The target is a hemerythrin-like domain-containing protein from Gammaproteobacteria, with this sequence: MTDMTATLRLQHYNLPAMDRAHHHFTALLGALPMVSATALPCLLNSLILNAREHFDQEERFMQVTGYPGYESHRRQHQALLKMLADYQQQLQHQAGPDALTLHSQLCLWQDEHQQSWDDPLAQYLRHAHSWHPHEQVVLSVAG

The binder is a nanobody, which starts as: DVQLQASGGGSVQAGGSLRLSCVASQNISKFSSVGWYRQVPGSQRERVALIFLGVPDYAGSVEGRFTISRDNAKNSIYLQMNNLKPEDSAVYYCRARDTREYWGQGTQVTVSS

Modelled complex:
């Protein structure tokens, strides 16, 4: 199964940039169990940068389509970014959870975020697209 | 294995209130996500309220009327439902997630006009 589950549902909406961000985030996540303590701060910074880009794209998409769940979705994005920033600050003081703990927490976050926030967004866009003319902003996110 | 026991459902007239409870067999503080879903026969189960990463979130149809909370000392998750409407009639399921997803058996809420 390639990206079929998310991207093709949204084909819907054709969000290659979001798919690339998801794949990159997942790859960074997969590196956590094997990362050295010395490399962890760099990997965490990469996770934060990827998450910011990903969330910015999703939030613009939700704004331009008028998604009713925008505020709830944005709150969850900000909660993750704060959690990651707190971890980054803790690492500067040689504290905080180890890489395996962070990996477990982020996998749980990714699963829950997809199920509870991303899947409803995909369903909304699928229905909104079928009831609106092509010129809706939905076409601009097909990019 | 975690077991969730939901209770507190019943019949109430529109405008009334109910408080649902969900008791877990393990400390609920370990769960990254706790929440309530509901299902009407013939429809998919839908999210009603969720606490995830300490942030409560509500479906638009219940926001302002329902309040989710948890009590770690009692291993319990609550849903206070005020100003109930006939559209709120459903089986309500509690859900908790850590590495796995756990569901309660459900409790029926029936709101009559």
């Amino acid at each position: 199964m390639t990206d079929m589950t998310a991207t093709l549902r949204l084909q819907h909406y054709n969000l290659p940039a979001m798919d690339r961000a998801h794949h990159h985030f997942t790859a960074l996540l997969g590196a956590l169990p094997m990362v050295s303590a010395t490399a962890l701060p760099c990997l965490l910074n990469s996770l934060i940068l990827n998450a910011r880009e990903h969330f910015d794209q999703e939030e613009r998409f939700m704004q331009v389509t008028g998604y009713p769940g925008y505020e709830s979705h944005r709150r969850q994005h900000q909660a993750l970014l704060k959690m990651l920033a707190d971890y980054q600050q803790q690492l500067q003081h040689q504290a905080g959870p180890d890489a395996l703990t962070l990996h477990s927490q982020l996998c749980l976050w990714q699963d829950e975020h997809q199920q509870s926030w991303d899947d409803p967004l995909a369903q909304y866009l699928r229905h909104a697209h079928s009831w609106h003319p092509h010129e809706q902003v939905v076409l601009s996110v097909a990019g | 294995d975690v077991q969730l026991q939901a209770s507190g459902g019943g019949s109430v007239q529109a405008g009334g209130s109910l408080r649902l409870s969900c008791v877990a067999s393990q400390n609920i503080s370990k769960f990254s996500s706790v929440g309530w879903y509901r299902q009407v026969p013939g429809s998919q189960r839908e999210r009603v309220a969720l606490i995830f990463l300490g942030v409560p979130d509500y479906a638009g149809s219940v926001e302002g009327r329902f309040t989710i909370s948890r009590d770690n000392a009692k291993n319990s998750i609550y849903l206070q439902m005020n100003n109930l409407k006939p559209e709120d009639s459903a089986v309500y399921y509690c859900r908790a997630r850590d590495t796995r997803e756990y569901w309660g058996q459900g409790t029926q809420v029936t709101v009559s006009s």

The site is mostly helical. One stretch of the target presents Ser72, Arg75, Gln76, Ala79, Leu80 and Met83, and another presents Leu108, Trp109, Asp111, Glu112, Gln115, Ser116 and Trp117. Residues are numbered sequentially along each chain, without an antibody numbering scheme. Every verdict on binding here is computed from predicted structures, and nothing is measured. Each candidate makes a substitution in the parent sequence, the best design up to that point, and is compared with it.

## Candidate 1: D57G

D57G, in CDR2, comes out ahead in the prediction and enters the parent sequence. The binder's Asp57 looks well placed, with a hydrogen bond to target Ser72, a salt bridge to Arg75 and contact with Trp117, whereas glycine only grazes the surface. Its neighbours gain, however: binder Arg47 reaches Trp117, Phe52 meets target Gln76, and the Val55 backbone hydrogen-bonds to Gln76. Removing the side chain probably lets CDR2 settle more snugly against the helices.

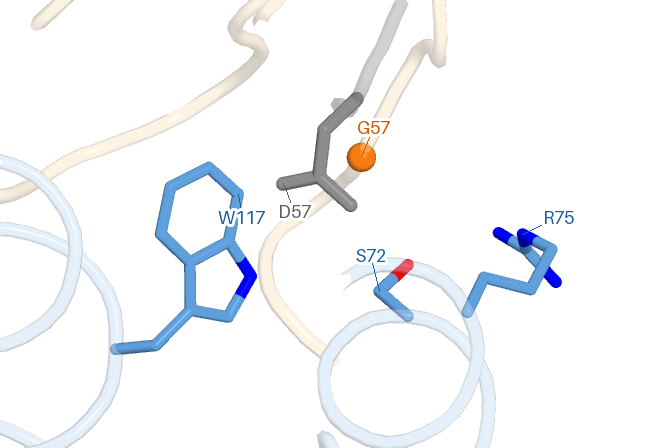
D57G beside target Ser72, Arg75 and Trp117, with the old side chain gray, the new one orange and target residues blue. These views use one predicted model apiece and draw its polar contacts as dashes; the text goes by what most predictions agree on, which may be fewer bonds.

## Candidate 2: G57F

G57F brings a large predicted loss. Glycine lies lightly against target Ser72, Gln76 and Trp117, but with phenylalanine there the nanobody cannot be placed reliably. With no contacts to inspect, I can only infer that the ring needs room this spot lacks.

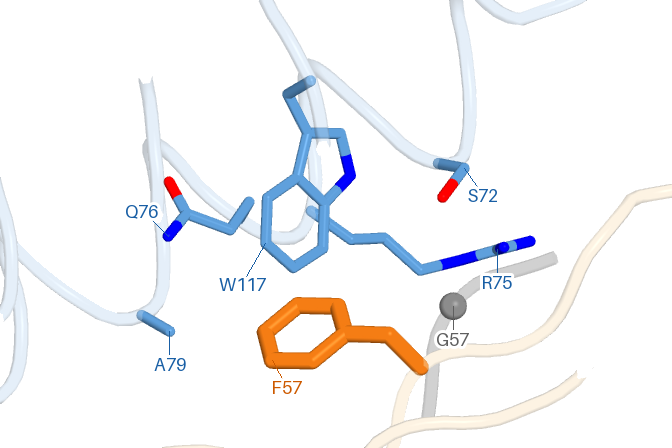
G57F with target Ser72, Arg75, Gln76, Ala79 and Trp117.

## Candidate 3: R97Y

R97Y, in CDR3, is predicted to weaken binding. The binder's Arg97 forms salt bridges with target Asp111 and Glu112. Tyrosine still lies against both and hydrogen-bonds to Asp111, while binder Phe52 loses touch with Trp117. A neutral ring seems a poor exchange for a positive charge beside these carboxylates, so arginine stays.

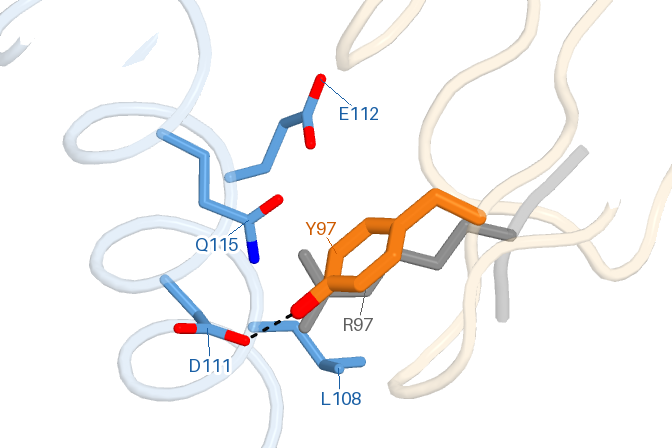
R97Y with target Leu108, Asp111, Glu112 and Gln115.

## Candidate 4: R95N

With R95N, also in CDR3, the modelled interaction gets much weaker. The binder's Arg95 makes a salt bridge to target Glu112 and a hydrogen bond to Gln115; the asparagine variant yields no trustworthy arrangement of the complex. Being shorter and uncharged, asparagine presumably cannot anchor the loop on this acidic patch.

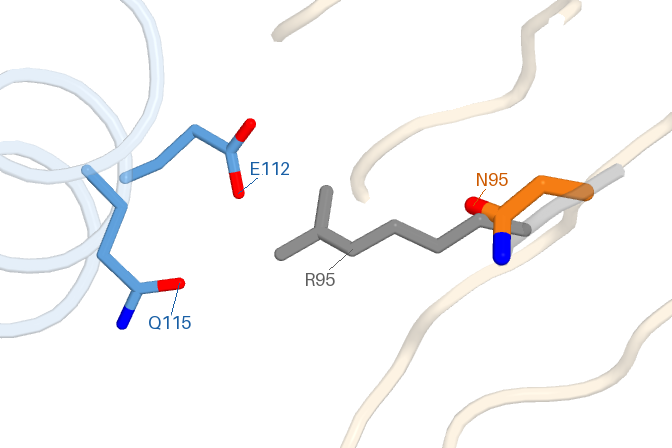
R95N with target Glu112 and Gln115.

## Candidate 5: G57T

G57T falls far behind in the prediction. In place of glycine's light touch on target Ser72, Gln76 and Trp117, there is again no dependable binding geometry. Threonine is modest in size but branches next to the backbone, which suggests that even a little bulk, or less backbone freedom, is costly here.

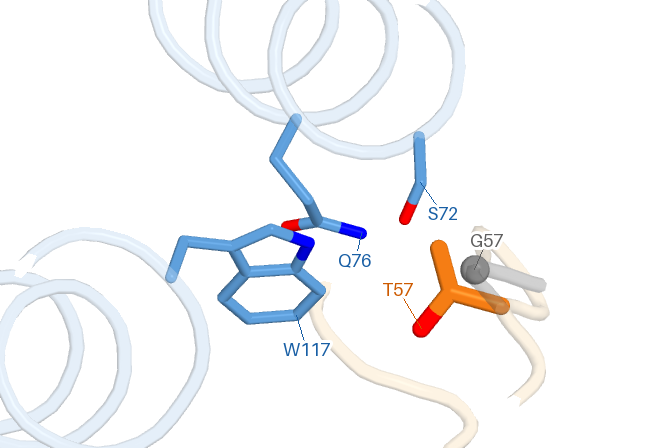
G57T with target Ser72, Gln76 and Trp117.

## Candidate 6: Y58R

Y58R, in CDR2, leaves predicted binding about the same and is not adopted. The binder's Tyr58 hydrogen-bonds through its backbone to target Ser72, while arginine finds no lasting partner and the nanobody shifts. Binder Arg47 trades its Ser116 hydrogen bond and Trp117 contact for contact with Gln115. Binder Phe52 gains a backbone hydrogen bond to Gln76 and touches Leu108, but Leu53 leaves target Trp109. These exchanges appear to cancel.

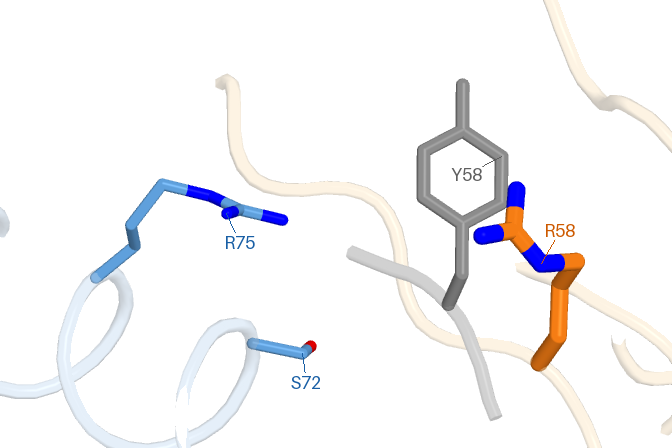
Y58R with target Ser72 and Arg75.

## Candidate 7: E101K

E101K, in CDR3, is predicted to bind more tightly and becomes the parent sequence. The glutamate only brushes target Gln115, whereas lysine hydrogen-bonds to it. Elsewhere in the binder, the Phe52 backbone bonds to Gln76 and Leu53 reaches target Leu80, though Glu63 loses a hydrogen bond to Ser72. The charge reversal probably helps too, since this loop faces the target's acidic Asp111 and Glu112, although the lysine forms no salt bridge itself.

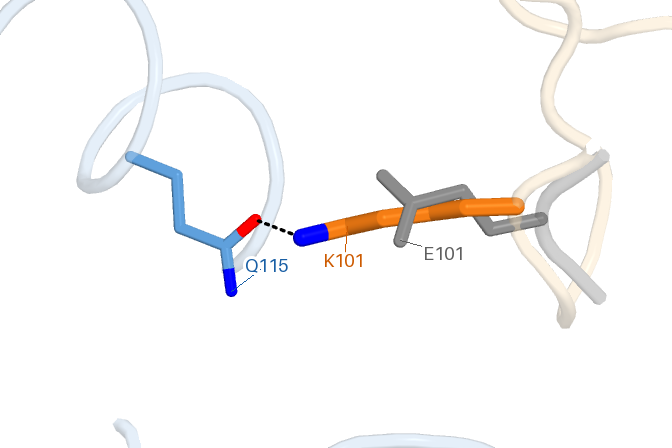
E101K with target Gln115.

## Candidate 8: L50H

L50H, in CDR2, is predicted to weaken binding sharply. The binder's Leu50 rests against target Glu112 and Trp117. Histidine keeps those contacts and hydrogen-bonds to both residues, and binder Glu63 regains Ser72, but Phe52 comes away from Gln76 and Trp117. A polar group must shed water to enter an interface, and the new bonds may not repay that cost or the disturbance next door.

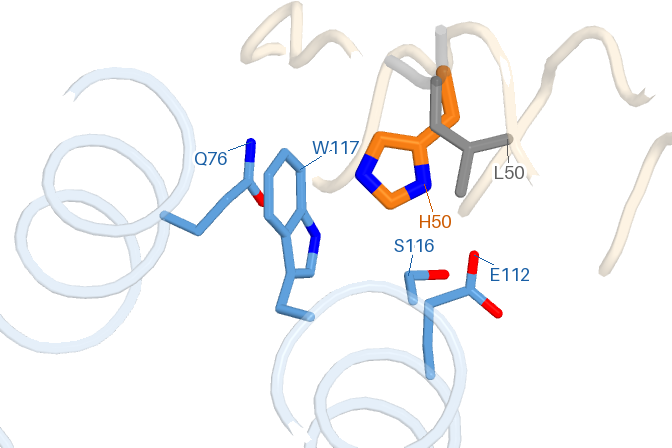
L50H with target Gln76, Glu112, Ser116 and Trp117.

## Candidate 9: G57P

For G57P, the result is a large predicted loss. Glycine skims target Ser72 and Trp117, and replacing it with proline leaves the placement of the binder uncertain. Proline adds bulk, restricts the backbone and removes its amide hydrogen, any of which could upset a close fit.

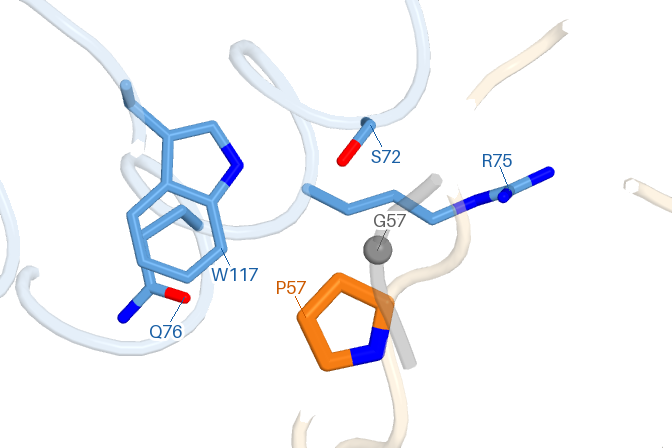
G57P with target Ser72, Arg75, Gln76 and Trp117.

## Candidate 10: F52Q

F52Q, in CDR2, gives a predicted gain and is carried forward. The binder's Phe52 contacts target Gln76, Trp109, Glu112 and Trp117, with a backbone hydrogen bond to Gln76. Glutamine keeps only Trp109 and Glu112, and binder Val55 also loses its bond to Gln76. In return, binder Leu53 extends to Met83 and Glu63 recovers its hydrogen bond to Ser72. A slimmer, polar side chain may sit more comfortably beside Glu112, but the contacts do not fully explain the result.

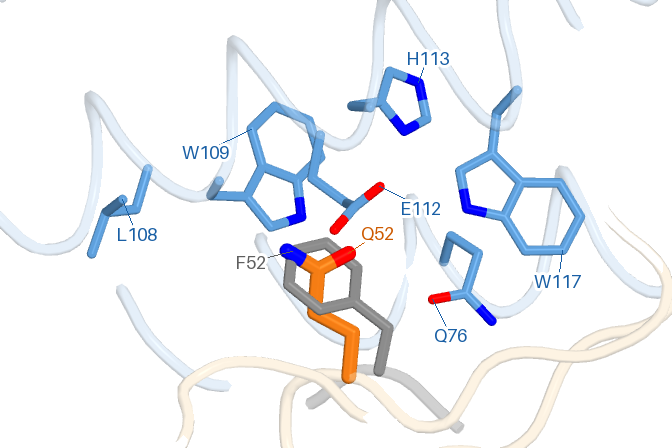
F52Q with target Gln76, Leu108, Trp109, Glu112, His113 and Trp117.

## Candidate 11: L53P

The modelled interaction gets weaker with L53P, in CDR2. The binder's Leu53 fills a hydrophobic patch formed by target Ala79, Leu80, Met83 and Trp109, while proline just reaches Ala79. Binder Gln52 picks up a hydrogen bond to Trp117 but leaves Trp109. The likely cost is the nonpolar surface left uncovered, so leucine stays.

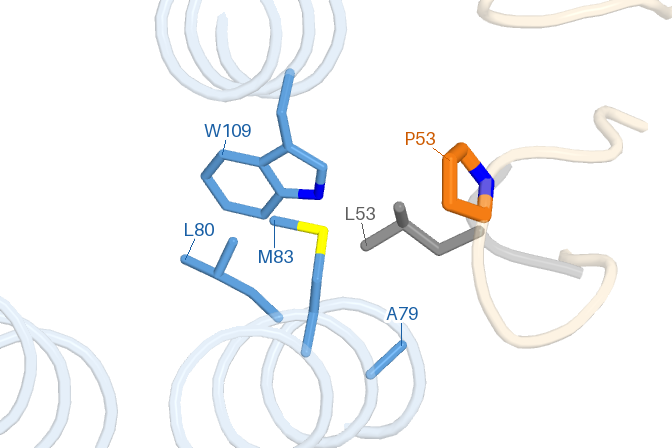
L53P with target Ala79, Leu80, Met83 and Trp109.

## Candidate 12: L50N

L50N comes out behind in the prediction. Asparagine hydrogen-bonds to target Glu112 but gives up leucine's close fit against Glu112 and Trp117. As with histidine, added hydrogen bonding brings no net benefit, suggesting that this binder position is better served by a nonpolar side chain.

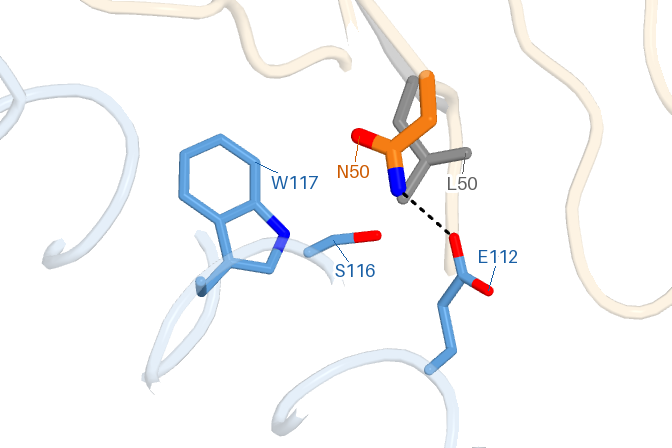
L50N with target Glu112, Ser116 and Trp117.

## Candidate 13: Y58R

Y58R, now in a parent sequence carrying D57G+E101K+F52Q, is predicted to bind more weakly. The backbone hydrogen bond to target Ser72 survives, and binder Val55 regains its bond to Gln76, but the new arginine sits close to target Arg75. Repulsion is the likely explanation. Earlier, when the same substitution made little difference, the nanobody shifted and this side chain had no stable contact, perhaps escaping the penalty.

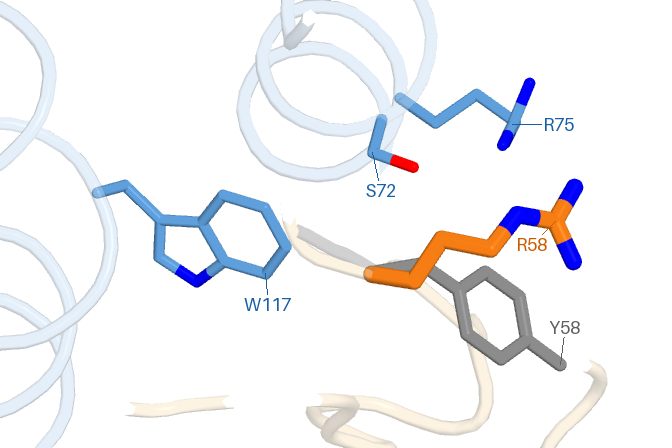
Y58R with target Ser72, Arg75 and Trp117.

## Candidate 14: G57N

G57N produces a steep predicted loss. Where glycine only skims the target, asparagine leans on Trp117 and hydrogen-bonds to the Ser116 backbone. Binder Arg47 loses exactly those interactions. Binder Leu50 also moves from Glu112 to Ser116, while Gln52 gains contact and a backbone bond with Gln76. Asparagine seems to displace a better-placed neighbour, consistent with position 57 having little room for any side chain.

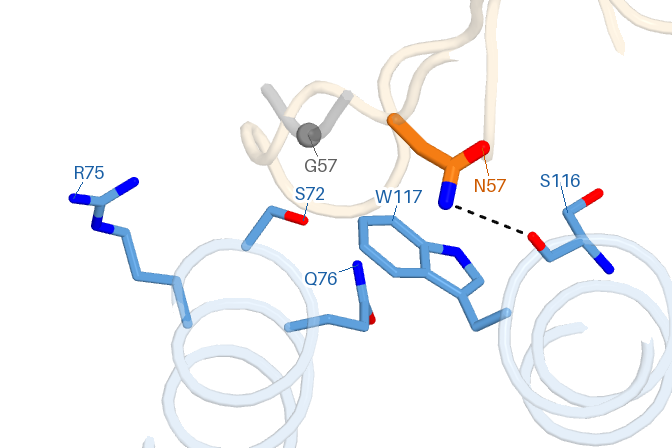
G57N with target Ser72, Arg75, Gln76, Ser116 and Trp117.

## Candidate 15: T99I

T99I, in CDR3, makes no appreciable difference to predicted binding and is not kept. Threonine and isoleucine both only graze target Leu108. The position is probably too peripheral for extra hydrophobicity to count.

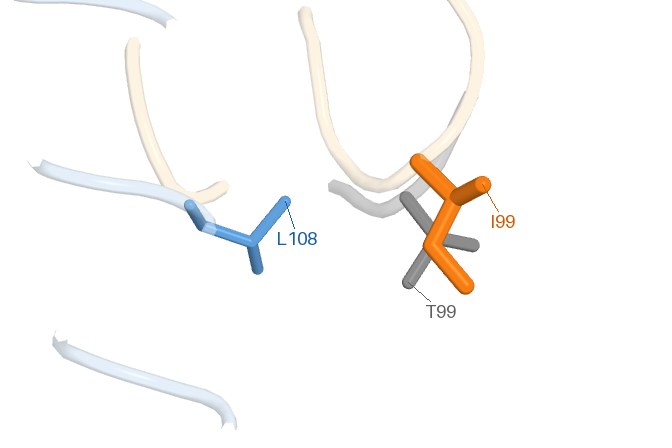
T99I with target Leu108.

## The resulting design

The best design overall carries D57G+E101K+F52Q. It comes out far ahead of the start in the prediction, and its interface is modelled with confidence.

Its sequence is: DVQLQASGGGSVQAGGSLRLSCVASQNISKFSSVGWYRQVPGSQRERVALIQLGVPGYAGSVEGRFTISRDNAKNSIYLQMNNLKPEDSAVYYCRARDTRKYWGQGTQVTVSS

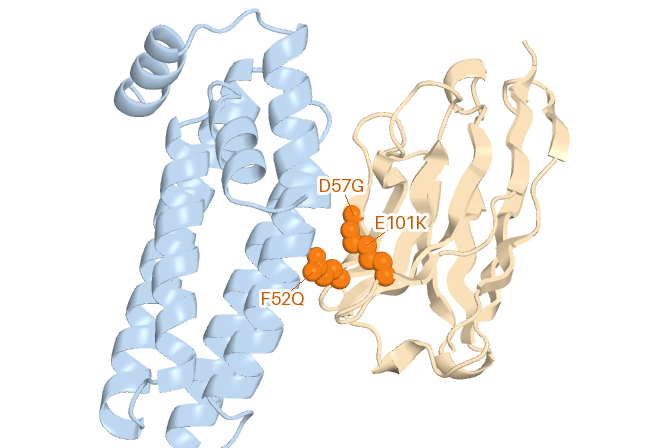
The whole final complex, with the target pale blue, the binder pale orange and side chains that differ from the start as orange spheres.

## What this target wants

The predictions favor positive charge in CDR3. Binder Arg95 pairs with target Glu112, Arg97 pairs with Asp111 and Glu112, and Lys101 hydrogen-bonds to Gln115. The preference is local, since arginine at binder position 58, near target Arg75, is predicted to be neutral at best.

In CDR2, they favor leucine at position 53, covering the target's Ala79, Leu80, Met83 and Trp109, and at position 50, against Glu112 and Trp117. Glutamine is preferred to phenylalanine at 52. At 57, glycine beats aspartate, phenylalanine, threonine, proline and asparagine in the predictions.

Supporting contacts come from binder residues never substituted: Ser33 bonds to target Glu112, Val55 lies against Arg75 and Ala79, and the framework's Arg47 meets Ser116 and Trp117 while its Glu63 engages Ser72 and Arg75.

The predictions argue against neutralizing the CDR3 arginines, putting polar residues at 50 or proline at 53, and adding a side chain at 57. A new hydrogen bond is no assurance of a predicted gain on this surface, particularly when it costs nonpolar contact or displaces a neighbour.